Biochemist: Which surface does the binder cover? The target is a thioredoxin family protein from Alkalibacillus: MSQTETLQSIEEVRAFVAENDHALLFISSQGCSVCSALWPRIQDELETYDNIALGYVDVDEVKEVSGEYLVFTAPITLVFQNQKEVMREDRFIRIEAFSEKMDLMLT

The starting antibody Fv is: VH: DVQLKQSGPGLVQPSQSLSITCTVSGFDLSNFRIHWVRQSPGKGLEWLGVIRVNGNTNYNAAFISRLTISKDNSKSQVFFKMNSLQANDTGIYYCGRLPSQKESGYWGQGTSVTVSS VL: DIQMTQTTSSLSASLGDRVTISCRASQDIGQGVNWYQQKPDGTVKLLIYYTSKLASGVPSRFSGSGSGTDYSLTISNLEQEDIATYFCQQDYSPPKTFGGGTKLEIK

Backbone model:
């Protein structure tokens, strides 16, 4: 089962990326209905993996994420492998295509 | 050439199980997801589920309680089993290698299933 | 679930005509639309993927377009072999969902 965290500071975000060989950041904003619909779908697609950590970030609470990770819209899904960003998806993420890439990366 | 060939019974009694085998050729089953879709007069085309390359499955919530998809990569075979069939499960059942980020649109020939007493 | 609506269930046209088949999604699906042809014998073939990309071996008289919630398949210069039922399918978010189909007949 994948591990899920809510990250509440830029220090927590940096540690999360540094401490996990595979890390996913879901960057949301307040009042984002697309974000509310998308986050559970991403969690569902990755729930069977135990080698990826999933992090939720509200950009309105952690404003530094915008500048540090070049996030200018919400939602944005970032995937890191050994601290390197390897995938970036916006609100038009195609869930099956995304999970196909994740299956290849994580198995 | 990519082919998906289906076998299995066409006539099923109410409350019984449906089993279909989809045998693939022209590609390595360990590298591709295989989807199942049915076509019925009442509901048209419905996606039923998928078996992923790692063997994990995702099922349509409407079918999850009675559907099992499995595979044997060494035999190039995908197995579909659905329990407790009723008359409204009558239709044509397809396996397929469907598009995602890239072109893929290979369907089996279909298995016609009639649920009758 | 995302609903896909093809309001035209059947249409008749003459050889050489140009026809357009419409499909509407219940939400913005980010151009995640595929089009399929089902021949009378039940065989199913991919025509168009990702709204407008022509599948291998499909004649260039087939084209797709659209954005947001509104998508269409256009068949120019109709030929006898185009007698079939045409389905749109969204590939944005699971479960995959299909339109009700548009049956095309040649007068």
């Amino acid at each position: 089962m994948s591990q899920t965290e809510t990250l509440q500071s830029i220090e927590e975000v940096r540690a999360f990326v540094a401490e996990n060989d595979h890390a996913l950041l879901f960057i949301s904003s307040q009042g984002c209905s697309v974000c509310s619909a998308l986050w559970p779908r991403i969690q569902d697609e990755l729930e069977t993996y135990d080698n990826i950590a999933l992090g939720y970030v509200d950009v309105d609470e952690v404003k530094e994420v915008s500048g540090e990770y070049l996030v200018f819209t919400a939602p944005i899904t970032l995937v890191f492998q050994n601290q390197k960003e390897v995938m970036r998806e916006d609100r038009f993420i195609r869930i099956e295509a995304f999970s196909e890439k994740m299956d290849l990366m994580l198995t | 050439d990519v082919q998906l060939k289906q076998s299995g019974p066409g006539l099923v009694q109410p409350s019984q199980s449906l089993s279909i085998t989809c045998t693939v050729s022209g590609f390595d089953l360990s590298n591709f997801r295989i989807h199942w879709v049915r076509q019925s007069p009442g509901k048209g085309l419905e996606w039923l589920g998928v078996i992923r390359v790692n063997g994990n499955t995702n099922y349509n919530a409407a079918f999850i309680s009675r559907l099992t998809i499995s595979k044997d990569n060494s035999k190039s075979q995908v197995f579909f089993k659905m329990n407790s069939l009723q008359a409204n499960d009558t239709g044509i059942y397809y396996c397929g290698r469907l598009p995602s980020q890239k072109e893929s649109g290979y369907w089996g020939q279909g298995t016609s299933v009639t649920v009758s007493s | 679930d995302i609903q896909m609506t093809q309001t035209t269930s059947s249409l008749s046209a003459s050889l050489g005509d140009r026809v357009t088949i419409s499909c509407r999604a219940s939400q913005d699906i980010g151009q995640g639309v595929n089009w399929y042809q089902q021949k009378p014998d039940g065989t199913v073939k991919l025509l168009i993927y990702y709204t407008s990309k022509l599948a291998s071996g499909v004649p260039s008289r087939f084209s797709g377009s659209g954005s947001g919630t509104d998508y269409s398949l256009t068949i120019s210069n109709l030929e006898q072999e185009d007698i079939a039922t045409y389905f749109c399918q969204q590939d944005y978010s699971p479960p995959k969902t299909f339109g009700g189909g548009t049956k095309l007949e040649i007068k």

Structural biologist: It covers a largely helical, acidic face bearing E45, E96, E100 and D103, plus the loop from R91 to R94. Target residues have no prefix, while H: and L: mark the heavy and light chains, each numbered sequentially. Every structure and effect here comes from computational prediction, not measurement.

Biochemist: What happens in the first trial, D to L at position L:28 with D to K at L:91?

Structural biologist: Predicted affinity falls sharply, so the start remains the current lead. L:D28 pairs with R91, while L:D91 sits near the like-charged E96. Lysine looks complementary there, but the variant has no reliable pose, and neither mutation can be blamed alone.

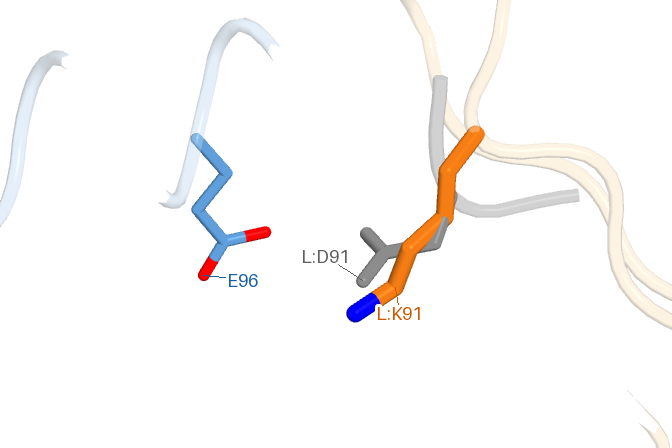
D to K at L:91 near E96, overlaid on the earlier pose, with the old side chain gray, the new orange and the target blue. Throughout, dashed lines are the polar contacts of just the one model drawn; only those that persist from model to model count as bonds in the text.

Biochemist: And G to N at position L:32?

Structural biologist: It is predicted to strengthen binding and is kept. Glycine makes no lasting contact, whereas the asparagine amide hydrogen-bonds to the I95 backbone, plausibly adding an anchor. The pose also shifts, and H:R33 takes over the E45 salt bridge from H:R52.

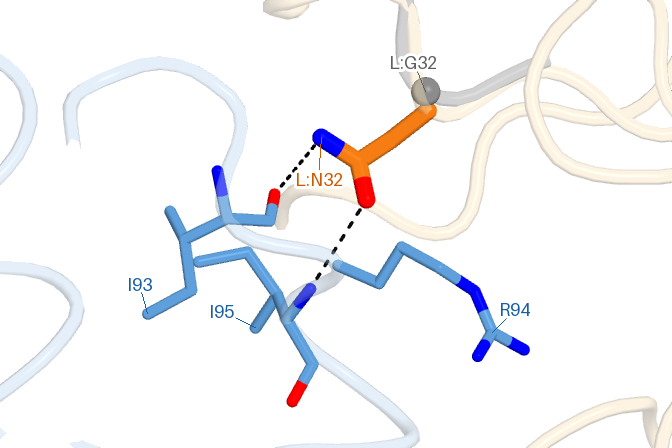
G to N at L:32 beside I93, R94 and I95, in the new pose.

Biochemist: What about S to Y at H:100 with Y to R at L:92?

Structural biologist: The pair is predicted to be very harmful. H:S100 hydrogen-bonds to E100 and L:Y92 rests against R41 and I95, but the variant's placement is uncertain. Tyrosine may crowd the first site, or arginine may repel R41.

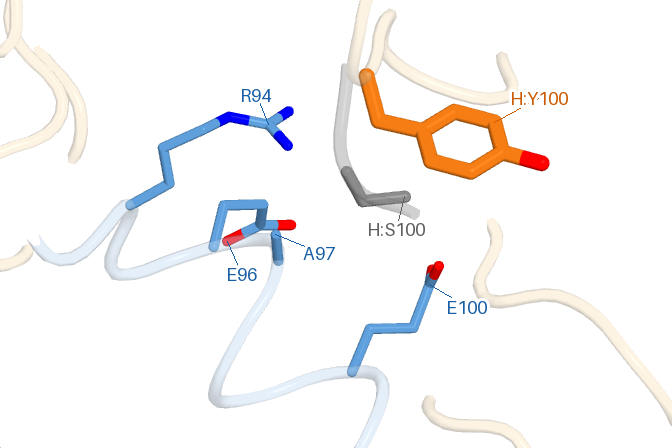
S to Y at H:100 near R94, E96 and E100, on the earlier pose.

Biochemist: How do R to H at H:52, V to S at H:53 and Y to W at L:50 fare?

Structural biologist: Predicted affinity is far lower. Both original heavy-chain residues touch D103, and L:Y50 lies against F92 and R94. The variant docks differently, with H:H52 at T6, H:S53 at Y56 and L:W50 at K63, suggesting that the original site has lost essential support.

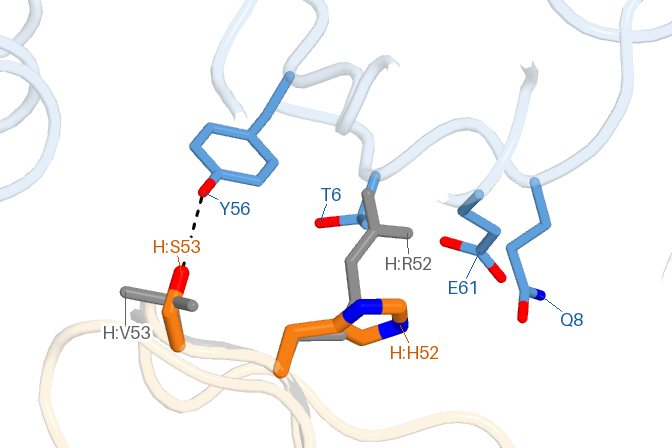
R to H at H:52 and V to S at H:53 near T6 and Y56, in the new pose.

Biochemist: And R to A at position H:52 alone?

Structural biologist: That is predicted to destabilize the complex greatly. Arginine forms a salt bridge with D103 and hydrogen-bonds to S99 and the E45 backbone. A methyl group can do neither, which probably explains why no dependable pose emerges.

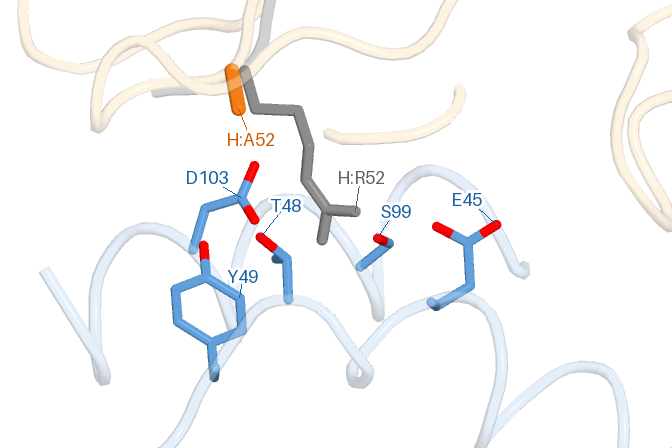
R to A at H:52 near E45, S99 and D103, on the earlier pose.

Biochemist: What comes of Y to Q at L:50 with P to R at L:94?

Structural biologist: Predicted affinity drops steeply. L:R94 gains a salt bridge to E45, which proline only grazes. However, L:Q50 keeps just the R94 contact, losing tyrosine's packing and hydrogen bond with F92. That loss may outweigh the new charge pair.

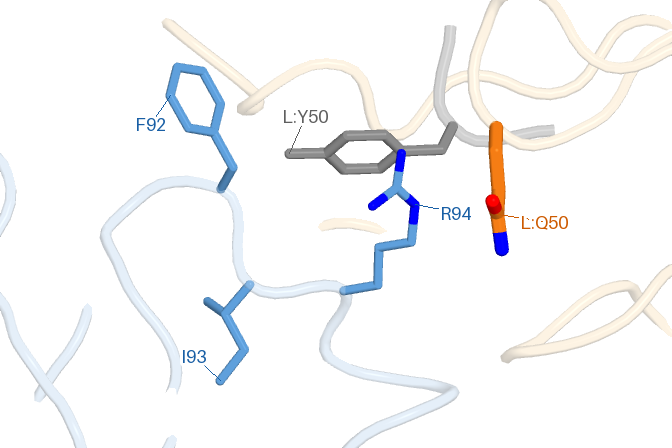
Y to Q at L:50 beside F92, I93 and R94.

Biochemist: Next come V to I at H:53, N to R at H:58 and Y to F at L:92.

Structural biologist: Predicted affinity rises, and all three join the current lead. H:I53 reaches E100 as well as D103 and L104. H:R58 pairs with D44, where asparagine has no stable partner. L:F92 retains the R41 and I95 contacts, so the hydroxyl seems dispensable. Their individual contributions are unresolved.

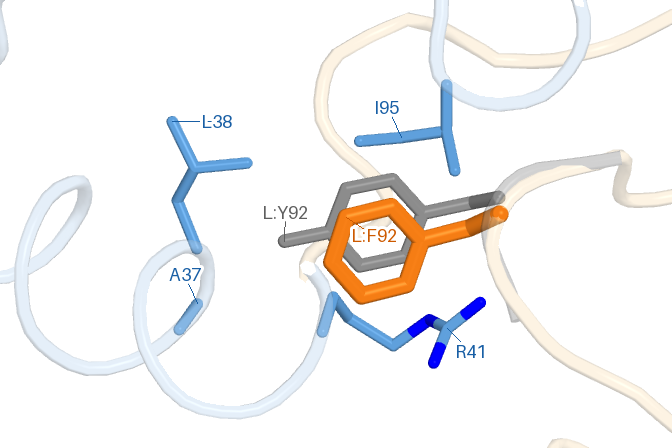
Y to F at L:92 among A37, L38, R41 and I95.

Biochemist: What does R to N at position H:33 do?

Structural biologist: It is predicted to weaken binding severely, leaving no trustworthy pose. H:R33 bridges to E45, E96 and D103 and hydrogen-bonds to S99. Asparagine presumably lacks both the reach and the charge for this acidic cluster.

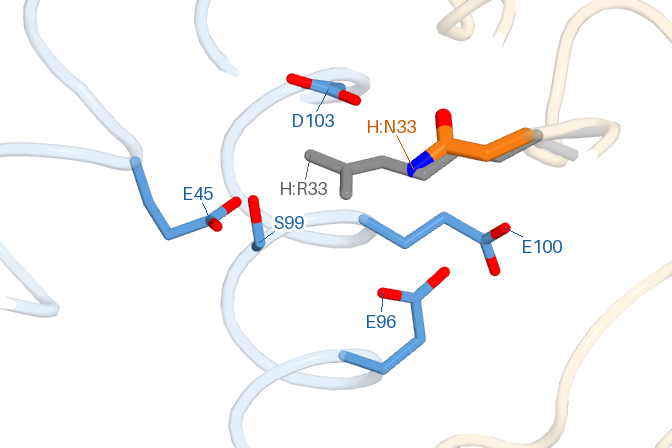
R to N at H:33 near E45, E96 and D103, on the earlier pose.

Biochemist: And R to Q at H:33, R to G at H:58 and F to L at L:92?

Structural biologist: Predicted affinity is again much lower, with the docking unresolved. The trial removes two acid-pairing arginines and the ring against R41 and I95, and any of these losses could matter.

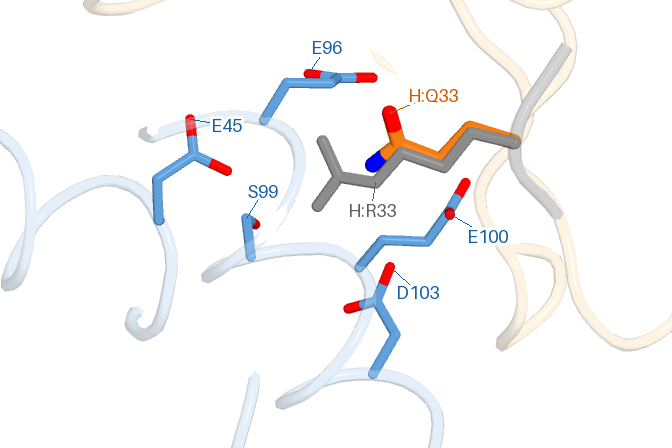
R to Q at H:33 near E45, E96 and D103, on the earlier pose.

Biochemist: How about N to D at H:54 with F to N at L:92?

Structural biologist: They are predicted to destabilize the complex badly, and no clear pose results. H:N54 hydrogen-bonds to Y49 and touches T107. Aspartate may be unwelcome on this acidic face, while a small amide at L:92 probably covers I95 poorly.

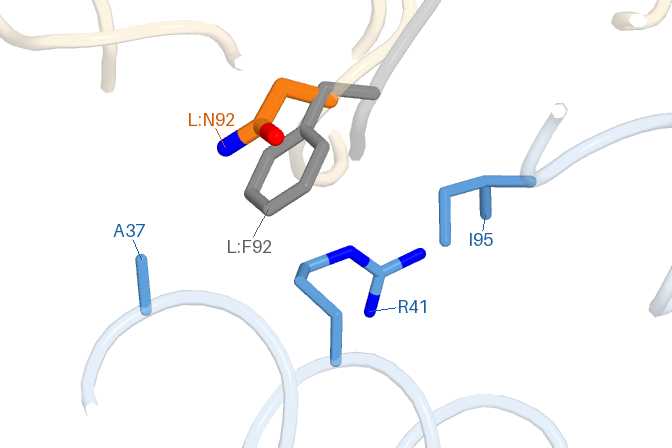
F to N at L:92 near A37, R41 and I95, on the earlier pose.

Biochemist: What follows from F to H at H:32 with Q to R at H:101?

Structural biologist: A large fall in predicted affinity. Both original residues lie against E100, and H:Q101 hydrogen-bonds to it. Arginine might seem a natural partner, but without a credible pose, the contacts cannot explain the result.

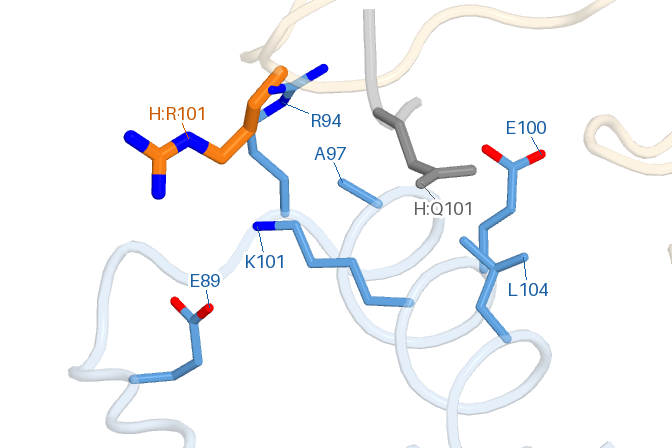
Q to R at H:101 near E100, K101 and L104, on the earlier pose.

Biochemist: And S to G at H:100 with G to I at L:30?

Structural biologist: Together they are predicted to be helpful, and both carry forward. H:G100 gives up serine's contacts with E96 and E100 but keeps its backbone hydrogen bond to R94. L:I30 reaches V34, A37 and L38, where glycine makes no consistent contact. Covering that hydrophobic patch may contribute, as may extra room at H:100.

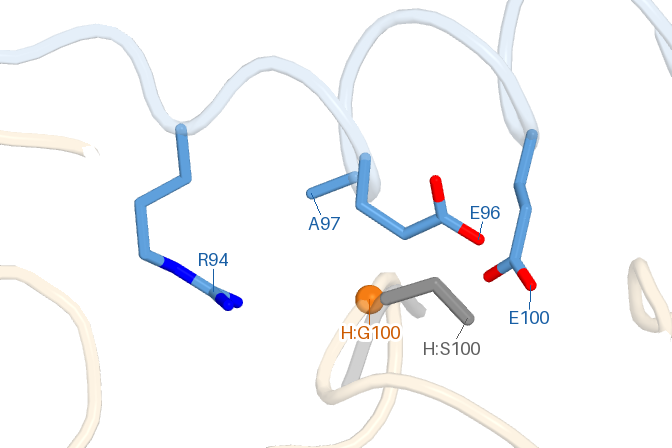
S to G at H:100 beside R94, E96 and E100.

Biochemist: What about Q to Y at H:101 with F to W at L:92?

Structural biologist: Predicted affinity is higher, making this the current lead. H:Y101 loses a side-chain hydrogen bond to E100 but spreads across E100, K101 and L104. L:W92 adds A37 to the contacts with L38, R41 and I95. Broader packing by either ring could account for the gain.

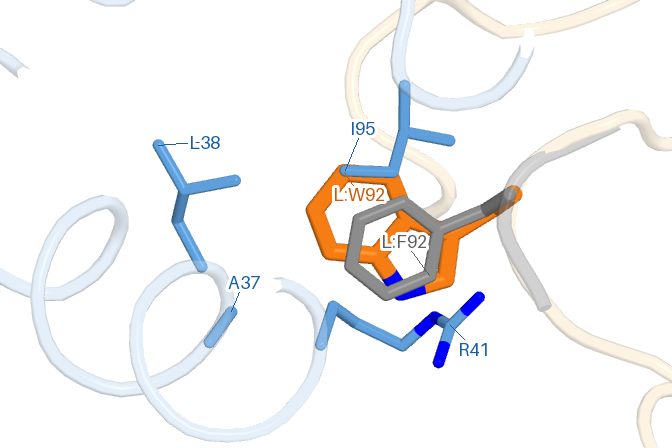
F to W at L:92 among A37, L38, R41 and I95.

Biochemist: How does D to N at position L:91 fare?

Structural biologist: It is predicted to be very harmful. L:D91 touches E96 despite their shared charge, yet the neutral amide yields no well-defined pose. The contacts do not explain this preference for aspartate.

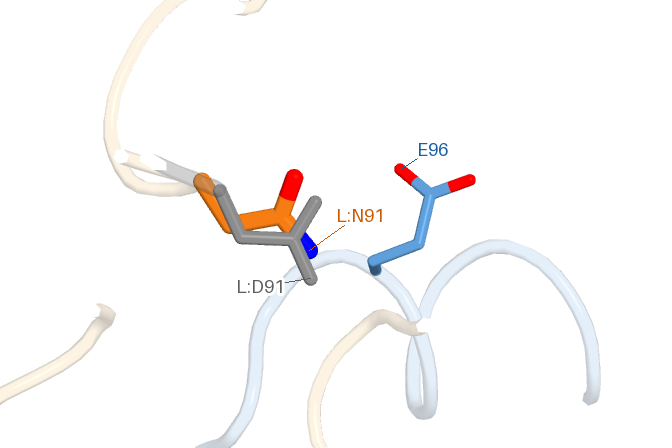
D to N at L:91 near E96, on the earlier pose.

Biochemist: And R to Y at H:33, R to H at H:58 and N to Q at L:32?

Structural biologist: The combination is predicted to weaken binding greatly. H:Y33 hydrogen-bonds to S99 and D103 but cannot form salt bridges, and H:H58 loses those to D44 and E45. L:Q32 preserves the bonds to the I93 and I95 backbone, so lost charge is the likelier cause.

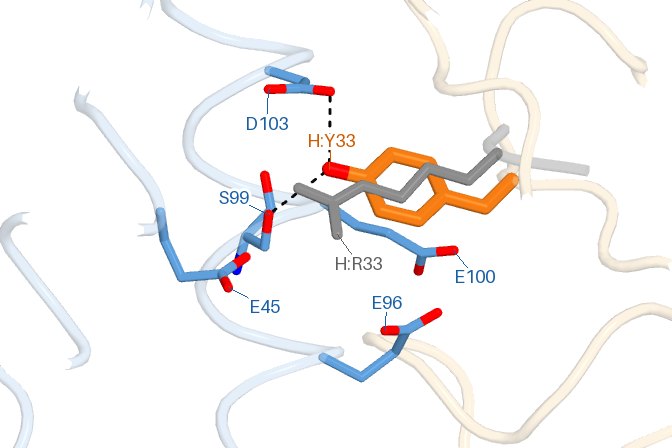
R to Y at H:33 among E45, E96, S99 and D103.

Biochemist: What happens with N to S at H:56, G to S at H:100 and I to V at L:30?

Structural biologist: Predicted affinity falls, though less drastically. H:S56 loses the hydrogen bond to T48, L:V30 no longer reaches V34, and H:S100 merely retains the backbone bond to R94. The two shortened side chains may loosen the interface's edges.

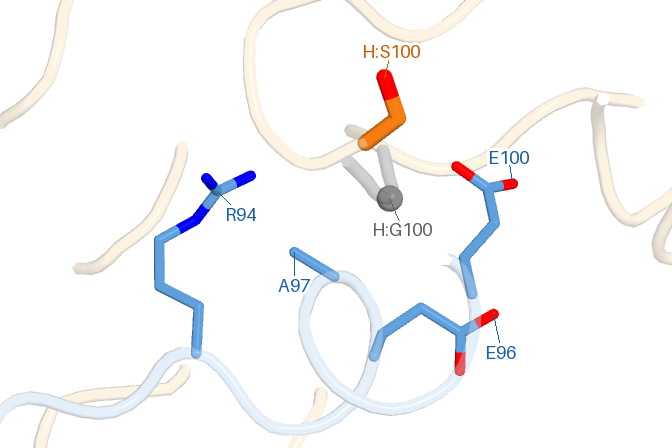
G to S at H:100 beside R94, E96 and E100.

Biochemist: And G to Q at H:100 with S to V at L:93?

Structural biologist: They are predicted to destabilize the complex substantially. H:Q100 keeps the R94 bond and adds contact with E100, while L:V93 touches R41 as serine does. Elsewhere, H:H35 loses its hydrogen bond to E96 and H:R52 its packing against D103, so the added bulk may disturb the fit.

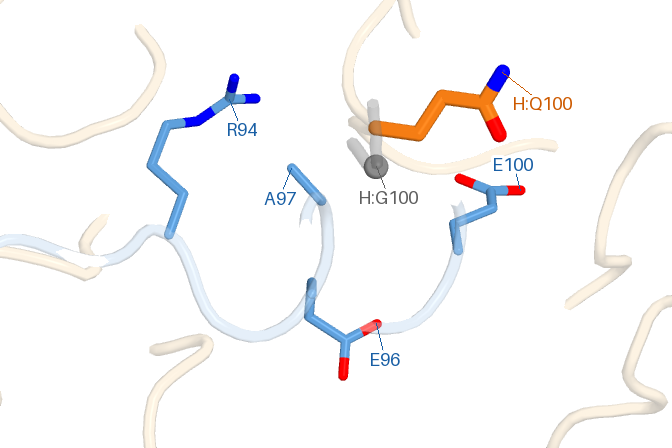
G to Q at H:100 beside R94, E96 and E100.

Biochemist: Which design is best overall?

Structural biologist: The one combining H:I53, H:R58, H:G100, H:Y101, L:I30, L:N32 and L:W92, with a confidently modelled interface and far higher predicted affinity than the start: VH: DVQLKQSGPGLVQPSQSLSITCTVSGFDLSNFRIHWVRQSPGKGLEWLGVIRINGNTRYNAAFISRLTISKDNSKSQVFFKMNSLQANDTGIYYCGRLPGYKESGYWGQGTSVTVSS VL: DIQMTQTTSSLSASLGDRVTISCRASQDIIQNVNWYQQKPDGTVKLLIYYTSKLASGVPSRFSGSGSGTDYSLTISNLEQEDIATYFCQQDWSPPKTFGGGTKLEIK

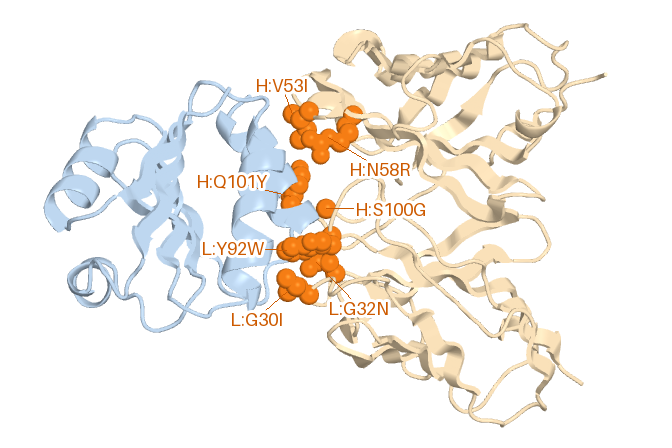
The final complex, with the target pale blue, the binder pale orange and mutated side chains as orange spheres.

Biochemist: So what does this target want from a binder?

Structural biologist: The predictions favor arginines facing the acidic helices at H:33 and H:52, asparagine at L:32 to bond with the target's backbone, and aspartate at L:91. Single mutations support each of these.

Combined trials suggest arginine at H:58, aromatic rings at L:50, L:92 and H:101, isoleucine for packing at H:53 and L:30, and glycine at H:100. The changes to avoid are removing those arginines or rings, adding bulk at H:100, and replacing L:D91 simply because its charge looks mismatched.